# Side-chain swaps in a nanobody against an antibiotic biosynthesis monooxygenase

The target, from an Alphaproteobacteria bacterium: MSCVHTAHLVLKPECIERFKARIRKHAEMCLHVEDGCLDFRTFQDREDPTRFMMFEVYADKDADTVHRNTPHFKQLRGEIDEWVTEREWWFWEEFSET

The starting nanobody: QVQLQESGGGLVQTGGSLRLSCKASGRISDRFLLAWSRQAPGKQREFVASIRRDDGDTYYSGSVKGRFTVSRDNAKETVYLQMNDLKPEDSAVYYCAAKLLGALLPRGEKVIYWGRGTQVTVSS

In silico complex, binder last:
């Protein structure tokens, strides 16, 4: 059962362009290197340019856990933590009943 | 549904070259990421190289970058791994994989397919 993960970040204004470049590289690495990463998309808020959302799809809960323990995830966090002023994570299940 | 079959493995001396092939049966969507992984005895399977079917974008693990080249032939539904300057630490079973990318996957669909593997042995 696939897992959807959204990460919601607010950046320091001076860090926006660095973050955009860095997160694009991270998304590419996740998609190629992690067997269980099926999608990784990044979005910037339409009104507030400091607000970002990453939309991530993993094959299952185990793949989501593996993602958070990868060296490349830990490296990203080490690089961007000083750029981020707010962060929140949400975990979703697809609603399929109609 | 996709079935994958690797070929081209064998015994080679250090510094030598091998070319692995992975033939896919069935229809391959442009949304697939095609990848090579390997597993040595007593070790976890590790990523080697990948290529997107749609645009040919490639990615390599640090241990093989500069020595290995992944490529694809969409007309033949085949992905290749050219392995040059082989080292004893490259010895492993090499697996081909096809991973279906995207957020809007049908519920219950298989999203990653694995081949049976081909043995590569690099002798000193």
């Amino acid at each position: 059962m696939s897992c959807v993960h959204t990460a919601h970040l607010v950046l320091k204004p001076e860090c926006i362009e660095r973050f955009k470049a860095r997160i694009r590289k991270h998304a590419e690495m996740c998609l190629h290197v992690e067997d269980g990463c099926l999608d990784f998309r990044t979005f910037q808020d339409r009104e507030d340019p400091t607000r970002f959302m990453m939309f991530e799809v993993y094959a299952d809960k185990d793949a989501d856990t593996v993602h958070r323990n990868t060296p490349h995830f830990k490296q990203l966090r080490g690089e961007i933590d000083e750029w981020v002023t707010e962060r929140e994570w949400w975990f979703w299940e697809e609603f399929s009943e109609t | 549904q996709v079935q994958l079959q690797e070929s081209g493995g064998g015994l080679v001396q250090t510094g030598g070259s091998l070319r692995l092939s992975c033939k896919a049966s069935g229809r391959i969507s442009d949304r697939f990421l095609l990848a090579w992984s390997r597993q040595a005895p007593g070790k976890q399977r590790e990523f080697v190289a990948s290529i997107r079917r749609d645009d040919g974008d490639t990615y390599y693990s640090g241990s093989v970058k500069g020595r290995f080249t992944v490529s694809r032939d969409n007309a033949k539904e085949t992905v290749y791994l050219q392995m040059n300057d082989l080292k004893p630490e490259d010895s492993a079973v090499y697996y081909c994989a096809a991973k279906l990318l995207g957020a809007l996957l049908p519920r219950g669909e298989k999203v990653i397919y694995w081949g049976r593997g081909t043995q590569v042995t690099v002798s000193s």

The site centres on a target helix carrying L31, H32 and V33, the following loop with D35, and a strand with L38. The nanobody meets the helix mainly with L33, F47, S50 and Y59, and reaches the loop and strand with CDR3, while framework R45 forms a salt bridge with target D35.

All structures and outcomes here are computed, and none has been checked by experiment. Numbering is sequential along each chain, not an antibody scheme. Swaps are always in the binder, and each variant is built on and compared with the best design so far.

## CDR3 around target L38

The first variant is L105V/I112L, where L105 grazes target L38 and I112 rests on target D35. With these installed, the nanobody is predicted to bind better, and both are kept. V105 lightly touches target S2 and L38, and L112 stays on D35. Such small contact changes do little to explain the gain.

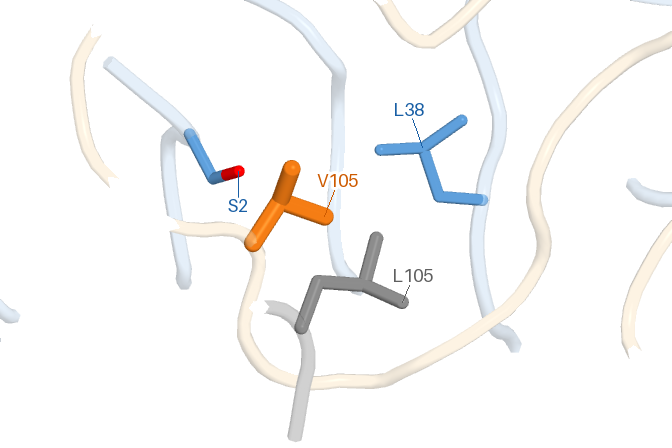
L105V beside target S2 and L38, with the old side chain gray, the new one orange and target residues blue. In every panel, a dashed line is a polar contact in that particular model; the text follows the consensus of the predictions, so the two can differ.

In L101I/P106R, the leucine lies against target L31 and L38, while the proline has no lasting contact. With this pair included, the design is expected to outbind the best so far, so it carries forward. I101 keeps the same partners and R106 finds none, but binder L104 now meets target V57 and V105 settles onto L38. The loop may be seating itself differently.

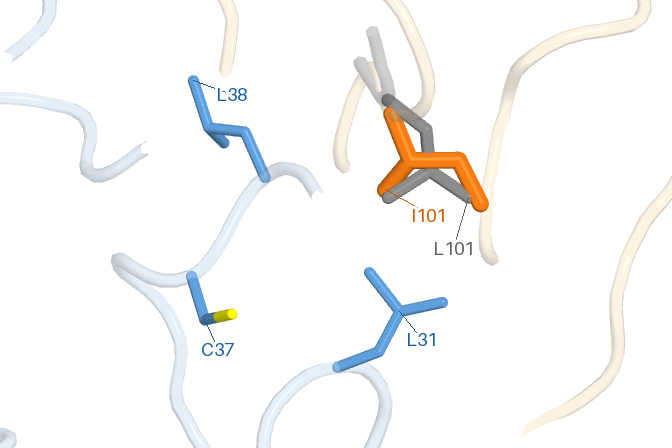
L101I with target L31, C37 and L38.

## The target helix and neighbouring strands

S50N/L104A changes a serine hydrogen-bonded to target H32 and a leucine lying on target V57 and E94. It yields a much looser predicted binder, with no reliable docking. Asparagine may be too long for the serine's spot, and alanine gives up most of the leucine's surface. Either could be responsible.

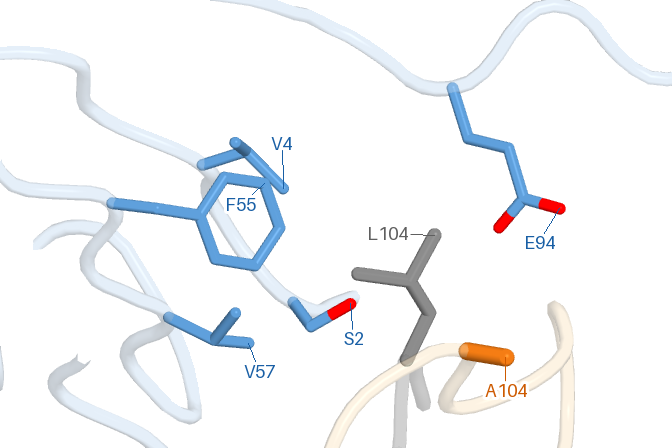
L104A with target S2, V4, F55, V57 and E94.

L33H/G102P alters a leucine against target H32 and a glycine whose backbone hydrogen-bonds to that of target L38. The modelled binder proves far inferior, and its position on the target is uncertain. Proline lacks a backbone NH and restricts the chain, which could disrupt that pairing, though the histidine may also contribute.

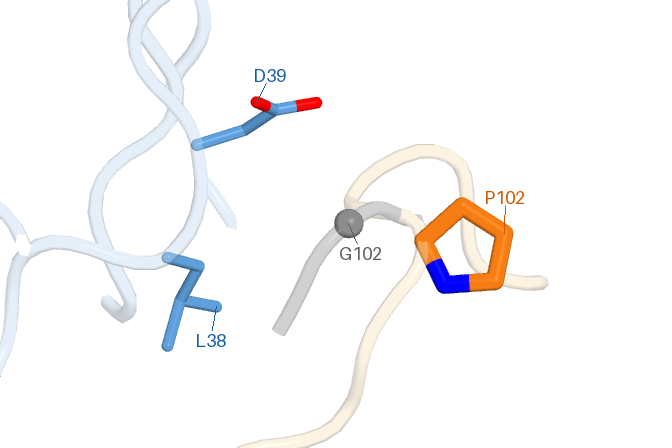
G102P beside target L38 and D39.

L33I/Y59R changes the same leucine and a tyrosine spread across target E28, M29, H32 and V33. This combination is predicted to fall far short of the best design so far. I33 shifts to target L31, and R59 keeps H32 and forms a salt bridge with E28 but leaves M29 and V33. Binder L104 and V105 also lose their packing. The new charge pair apparently cannot repay the lost surface.

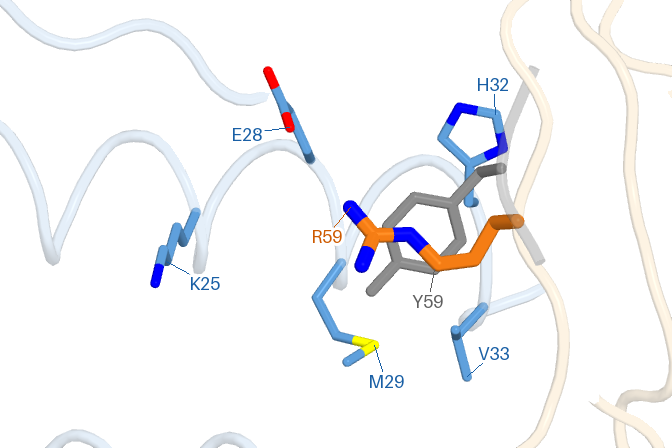
Y59R with target E28, M29, H32 and V33.

V111Y enlarges a valine that sits against target L38. Applied alone, it gives much weaker predicted binding and no trustworthy complex. The ring may be hard to accommodate in this particular design, but there are no contacts to confirm that.

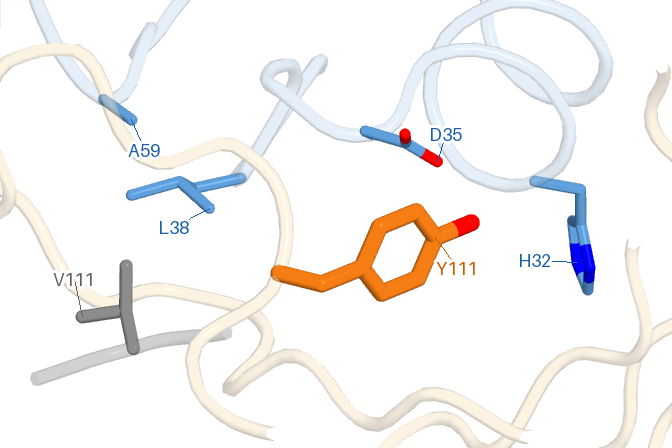
V111Y laid onto the earlier design's pose, near target H32, D35, L38 and A59.

In K99Q/I101H, the lysine hydrogen-bonds to the backbone of target L31, E34 and C37, and the isoleucine touches L31 and L38. With both swapped, the binder is computed to be far worse, with no convincing placement. A lysine's charged tip suits a cluster of backbone carbonyls, which neutral glutamine probably cannot serve as well. Histidine also brings polarity to a greasy spot.

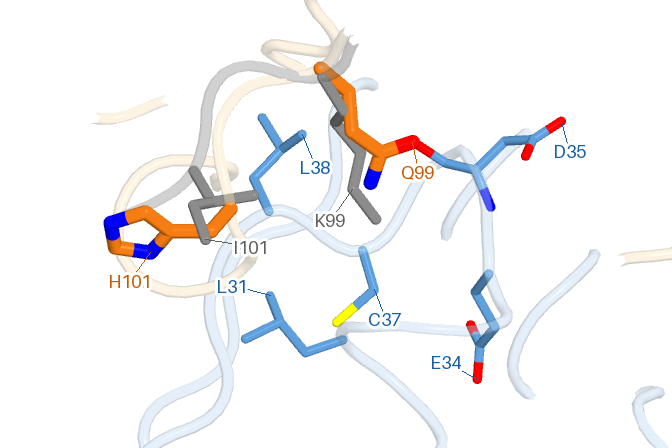
K99Q/I101H laid onto the earlier design's pose, near target L31, E34, C37 and L38.

## CDR2 and the middle of CDR3

D57S/L100I replaces an aspartate near the like-charged target E28 and a leucine that skims target L38. Predicted binding closely tracks the best design so far, and the pair is not kept. S57 has no persistent contact, I100 still skims L38, and binder V105 gains a backbone hydrogen bond to target S2. The repulsion at E28 may cost little.

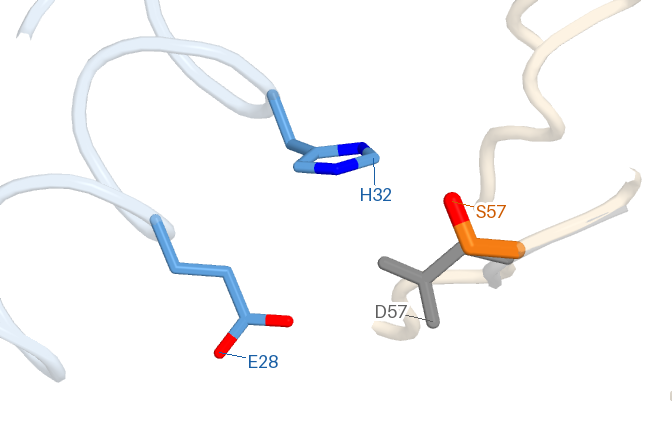
D57S near target E28 and H32.

Y59L/G102K changes the tyrosine covering the target helix and the glycine paired with target L38. It yields a looser binder in the model. K102 preserves the backbone bond and reaches target D39, and binder S50 and R52 press on H32. However, L59 holds only M29 and H32, so reduced helix coverage is a plausible cause.

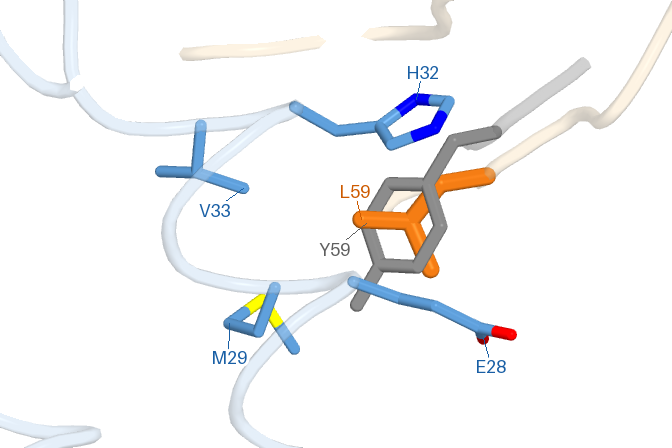
Y59L with target E28, M29, H32 and V33.

I101L/L104R restores the original leucine beside target L31 and L38, and replaces the one on target V57 and E94. With these installed, predicted binding is worse. L101 keeps both partners, while R104 leaves V57 and only brushes E94. Hydrophobic contact seems more useful here than a potential charge pair, although the reversion may share the blame.

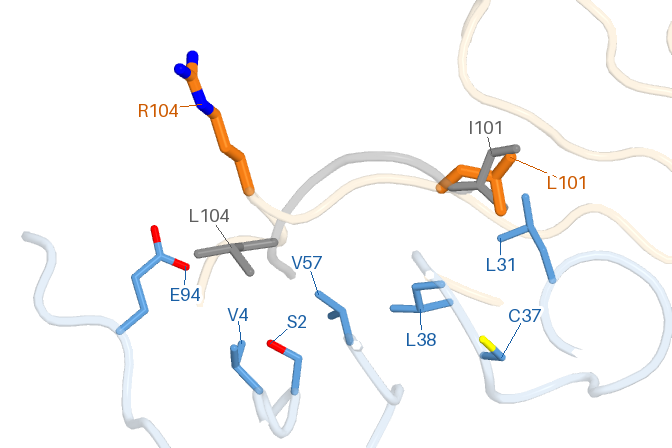
I101L/L104R with target L31, L38, V57 and E94.

I101K/G102R puts positive charges at adjacent positions, one touching target L31 and L38, the other bonded to L38's backbone. This variant is expected to underperform badly, and it finds no dependable binding mode. Lysine between the target's leucines is a likely problem, since position 102 has already taken a long cation without losing its backbone bond.

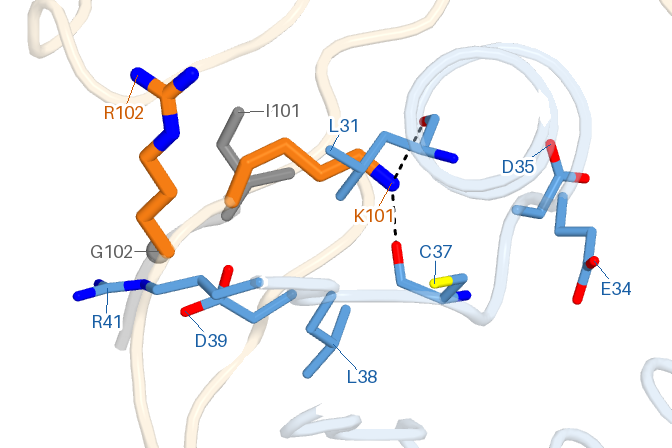
I101K/G102R with target L31, D35, L38 and D39.

S50Y/Y59G changes the serine bonded to target H32 and the tyrosine lying along the same helix. The result is a far looser predicted binder with no settled orientation. A ring at 50 probably crowds H32, while glycine at 59 offers no side chain to cover the helix.

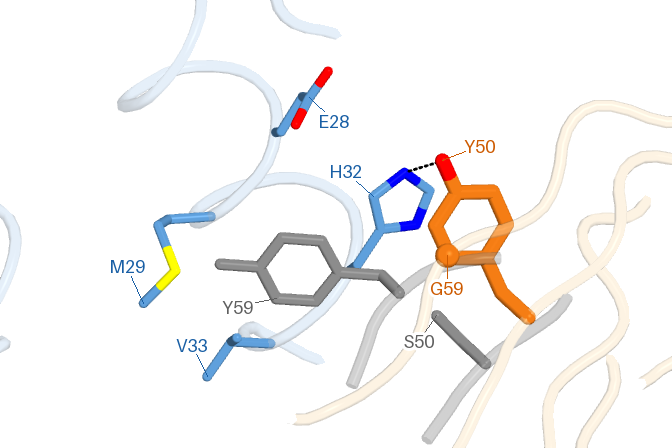
S50Y/Y59G with target E28, M29, H32 and V33.

In R52K/I101V, the arginine just reaches target L31, and the isoleucine contacts L31 and L38. The modelled binder proves equivalent, and neither swap is kept. K52 grazes L31 and H32, while V101 retains only L31. A smaller branched hydrophobe appears tolerable, unless the lysine is masking a loss.

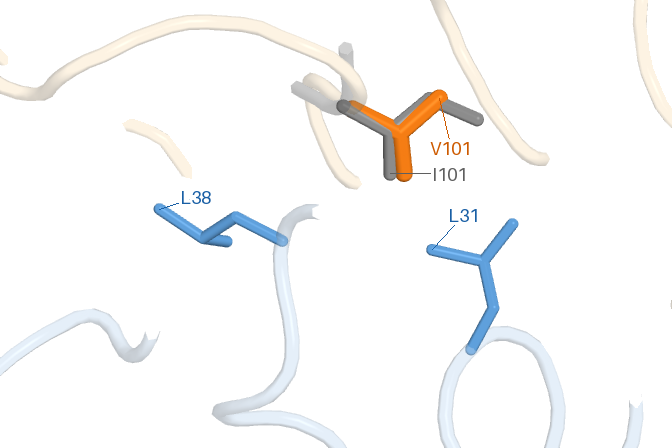
I101V with target L31 and L38.

L33E/Y59F makes the leucine on target H32 acidic and removes the hydroxyl from the helix-covering tyrosine. With both included, predicted binding falls far behind. E33 hydrogen-bonds to H32, but F59 touches only H32, losing E28, M29 and V33. Burying a charge may unsettle this patch, or the hydroxyl may help position the ring.

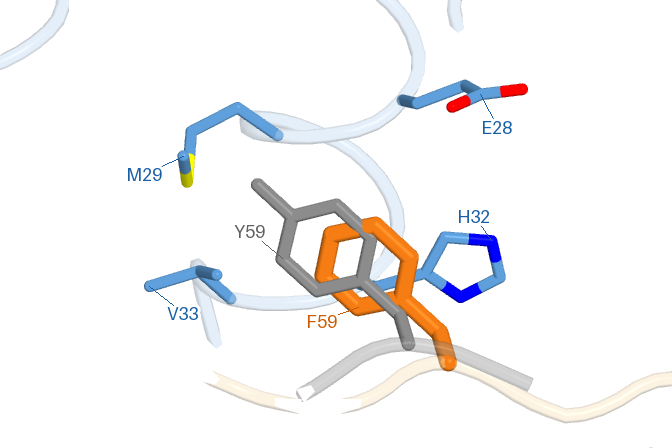
Y59F with target E28, M29, H32 and V33.

## Around target H32, L38 and the N-terminus

R52K/V111Y combines two earlier swaps, at the arginine skimming target L31 and the valine on target L38. Together they yield a tighter predicted binder and are carried forward. K52 rests against target H32, Y111 spans target L38 and A59, and binder L104 and V105 engage target S2, the latter through a backbone hydrogen bond. Since V111Y alone fares so poorly, its effect evidently depends on R52K, though the contacts do not show why.

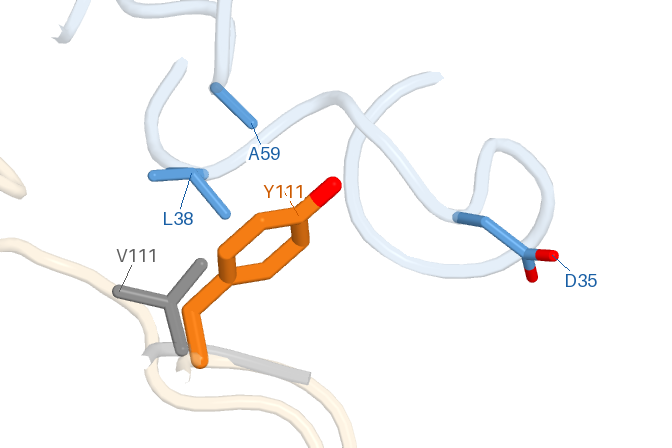
V111Y with target D35, L38 and A59.

R107F replaces an arginine that brushes target M1. With it installed, the binder is predicted to be equivalent, so the arginine stays. F107 is just as marginal a contact, suggesting this position lies too far out to matter much.

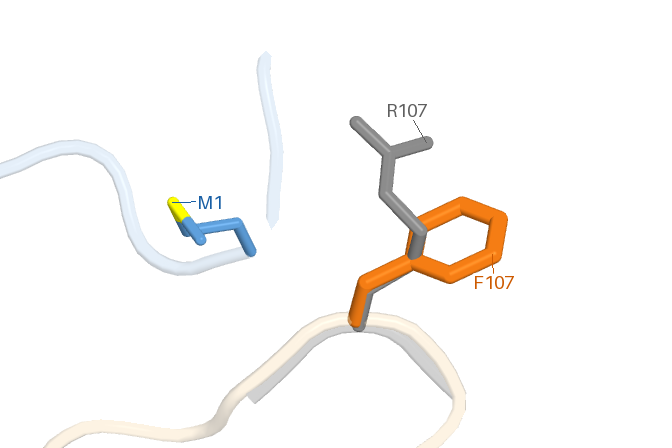
R107F beside target M1.

A103I enlarges an alanine in faint contact with target L38 and V57. This design is expected to outbind the best so far, and the swap is kept. I103 touches the same residues just as lightly, so contacts do not explain the gain. Its branched side chain might steady the loop.

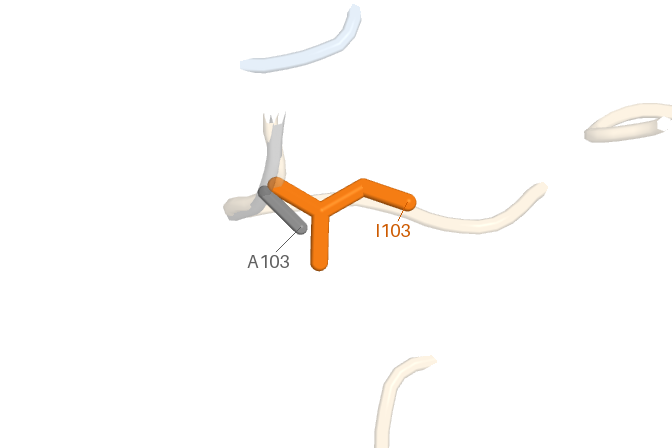
A103I, with no target residue close enough to be drawn.

D57Y/Y59I changes the aspartate near target E28 and the tyrosine across the target helix. It yields a looser predicted binder and is dropped. Y57 lies on E28, and binder K52 gains a salt bridge to it, but I59 misses target V33 and binder F47 loses H32. Once again, gains at E28 do not seem to make up for poorer coverage of the helix.

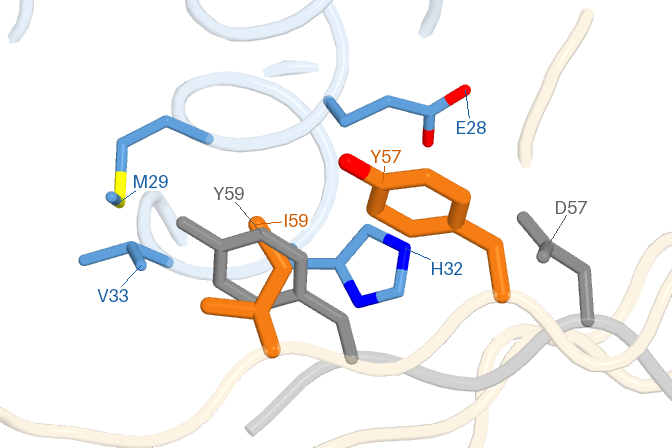
D57Y/Y59I with target E28, M29, H32 and V33.

## What this target wants

The best design overall carries R52K/L101I/A103I/L105V/P106R/V111Y/I112L. It has a confidently modelled interface and is predicted to bind far better than the start.

Its sequence: QVQLQESGGGLVQTGGSLRLSCKASGRISDRFLLAWSRQAPGKQREFVASIKRDDGDTYYSGSVKGRFTVSRDNAKETVYLQMNDLKPEDSAVYYCAAKLIGILVRRGEKYLYWGRGTQVTVSS

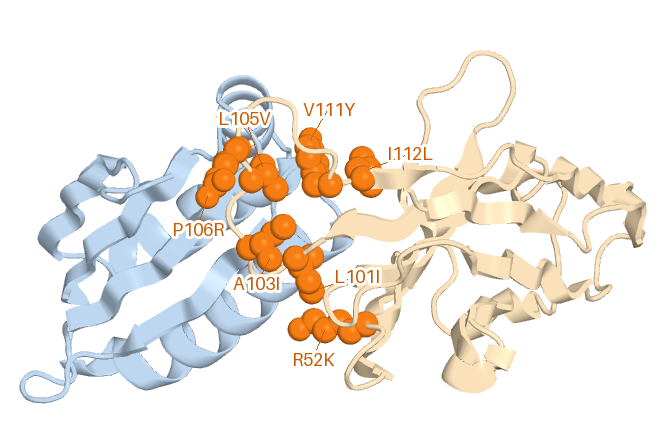
The final complex, with the target pale blue, the binder pale orange and side chains that differ from the start as orange spheres.

At the target helix, the predictions favor surrounding H32 with binder L33, F47, a small hydrogen-bonding S50 and K52, with Y59 stretching from target E28 to V33. Every variant replacing L33, S50 or Y59 does worse, though each carries a second swap.

At the target's loop and strand, they favor R45 paired with D35, K99 among the backbone carbonyls, and glycine at 102 bonded to L38's backbone. The rest of the CDR3 contact surface is best kept largely hydrophobic: a branched residue at 101 on target L31, isoleucine at 103, leucine at 104 on target V57, and valine at 105 by target S2 and L38. Tyrosine at 111 is favored only alongside K52.

They argue against polar residues at 101, proline at 102, shrinking or charging 104, and giving up helix coverage for contacts with target E28.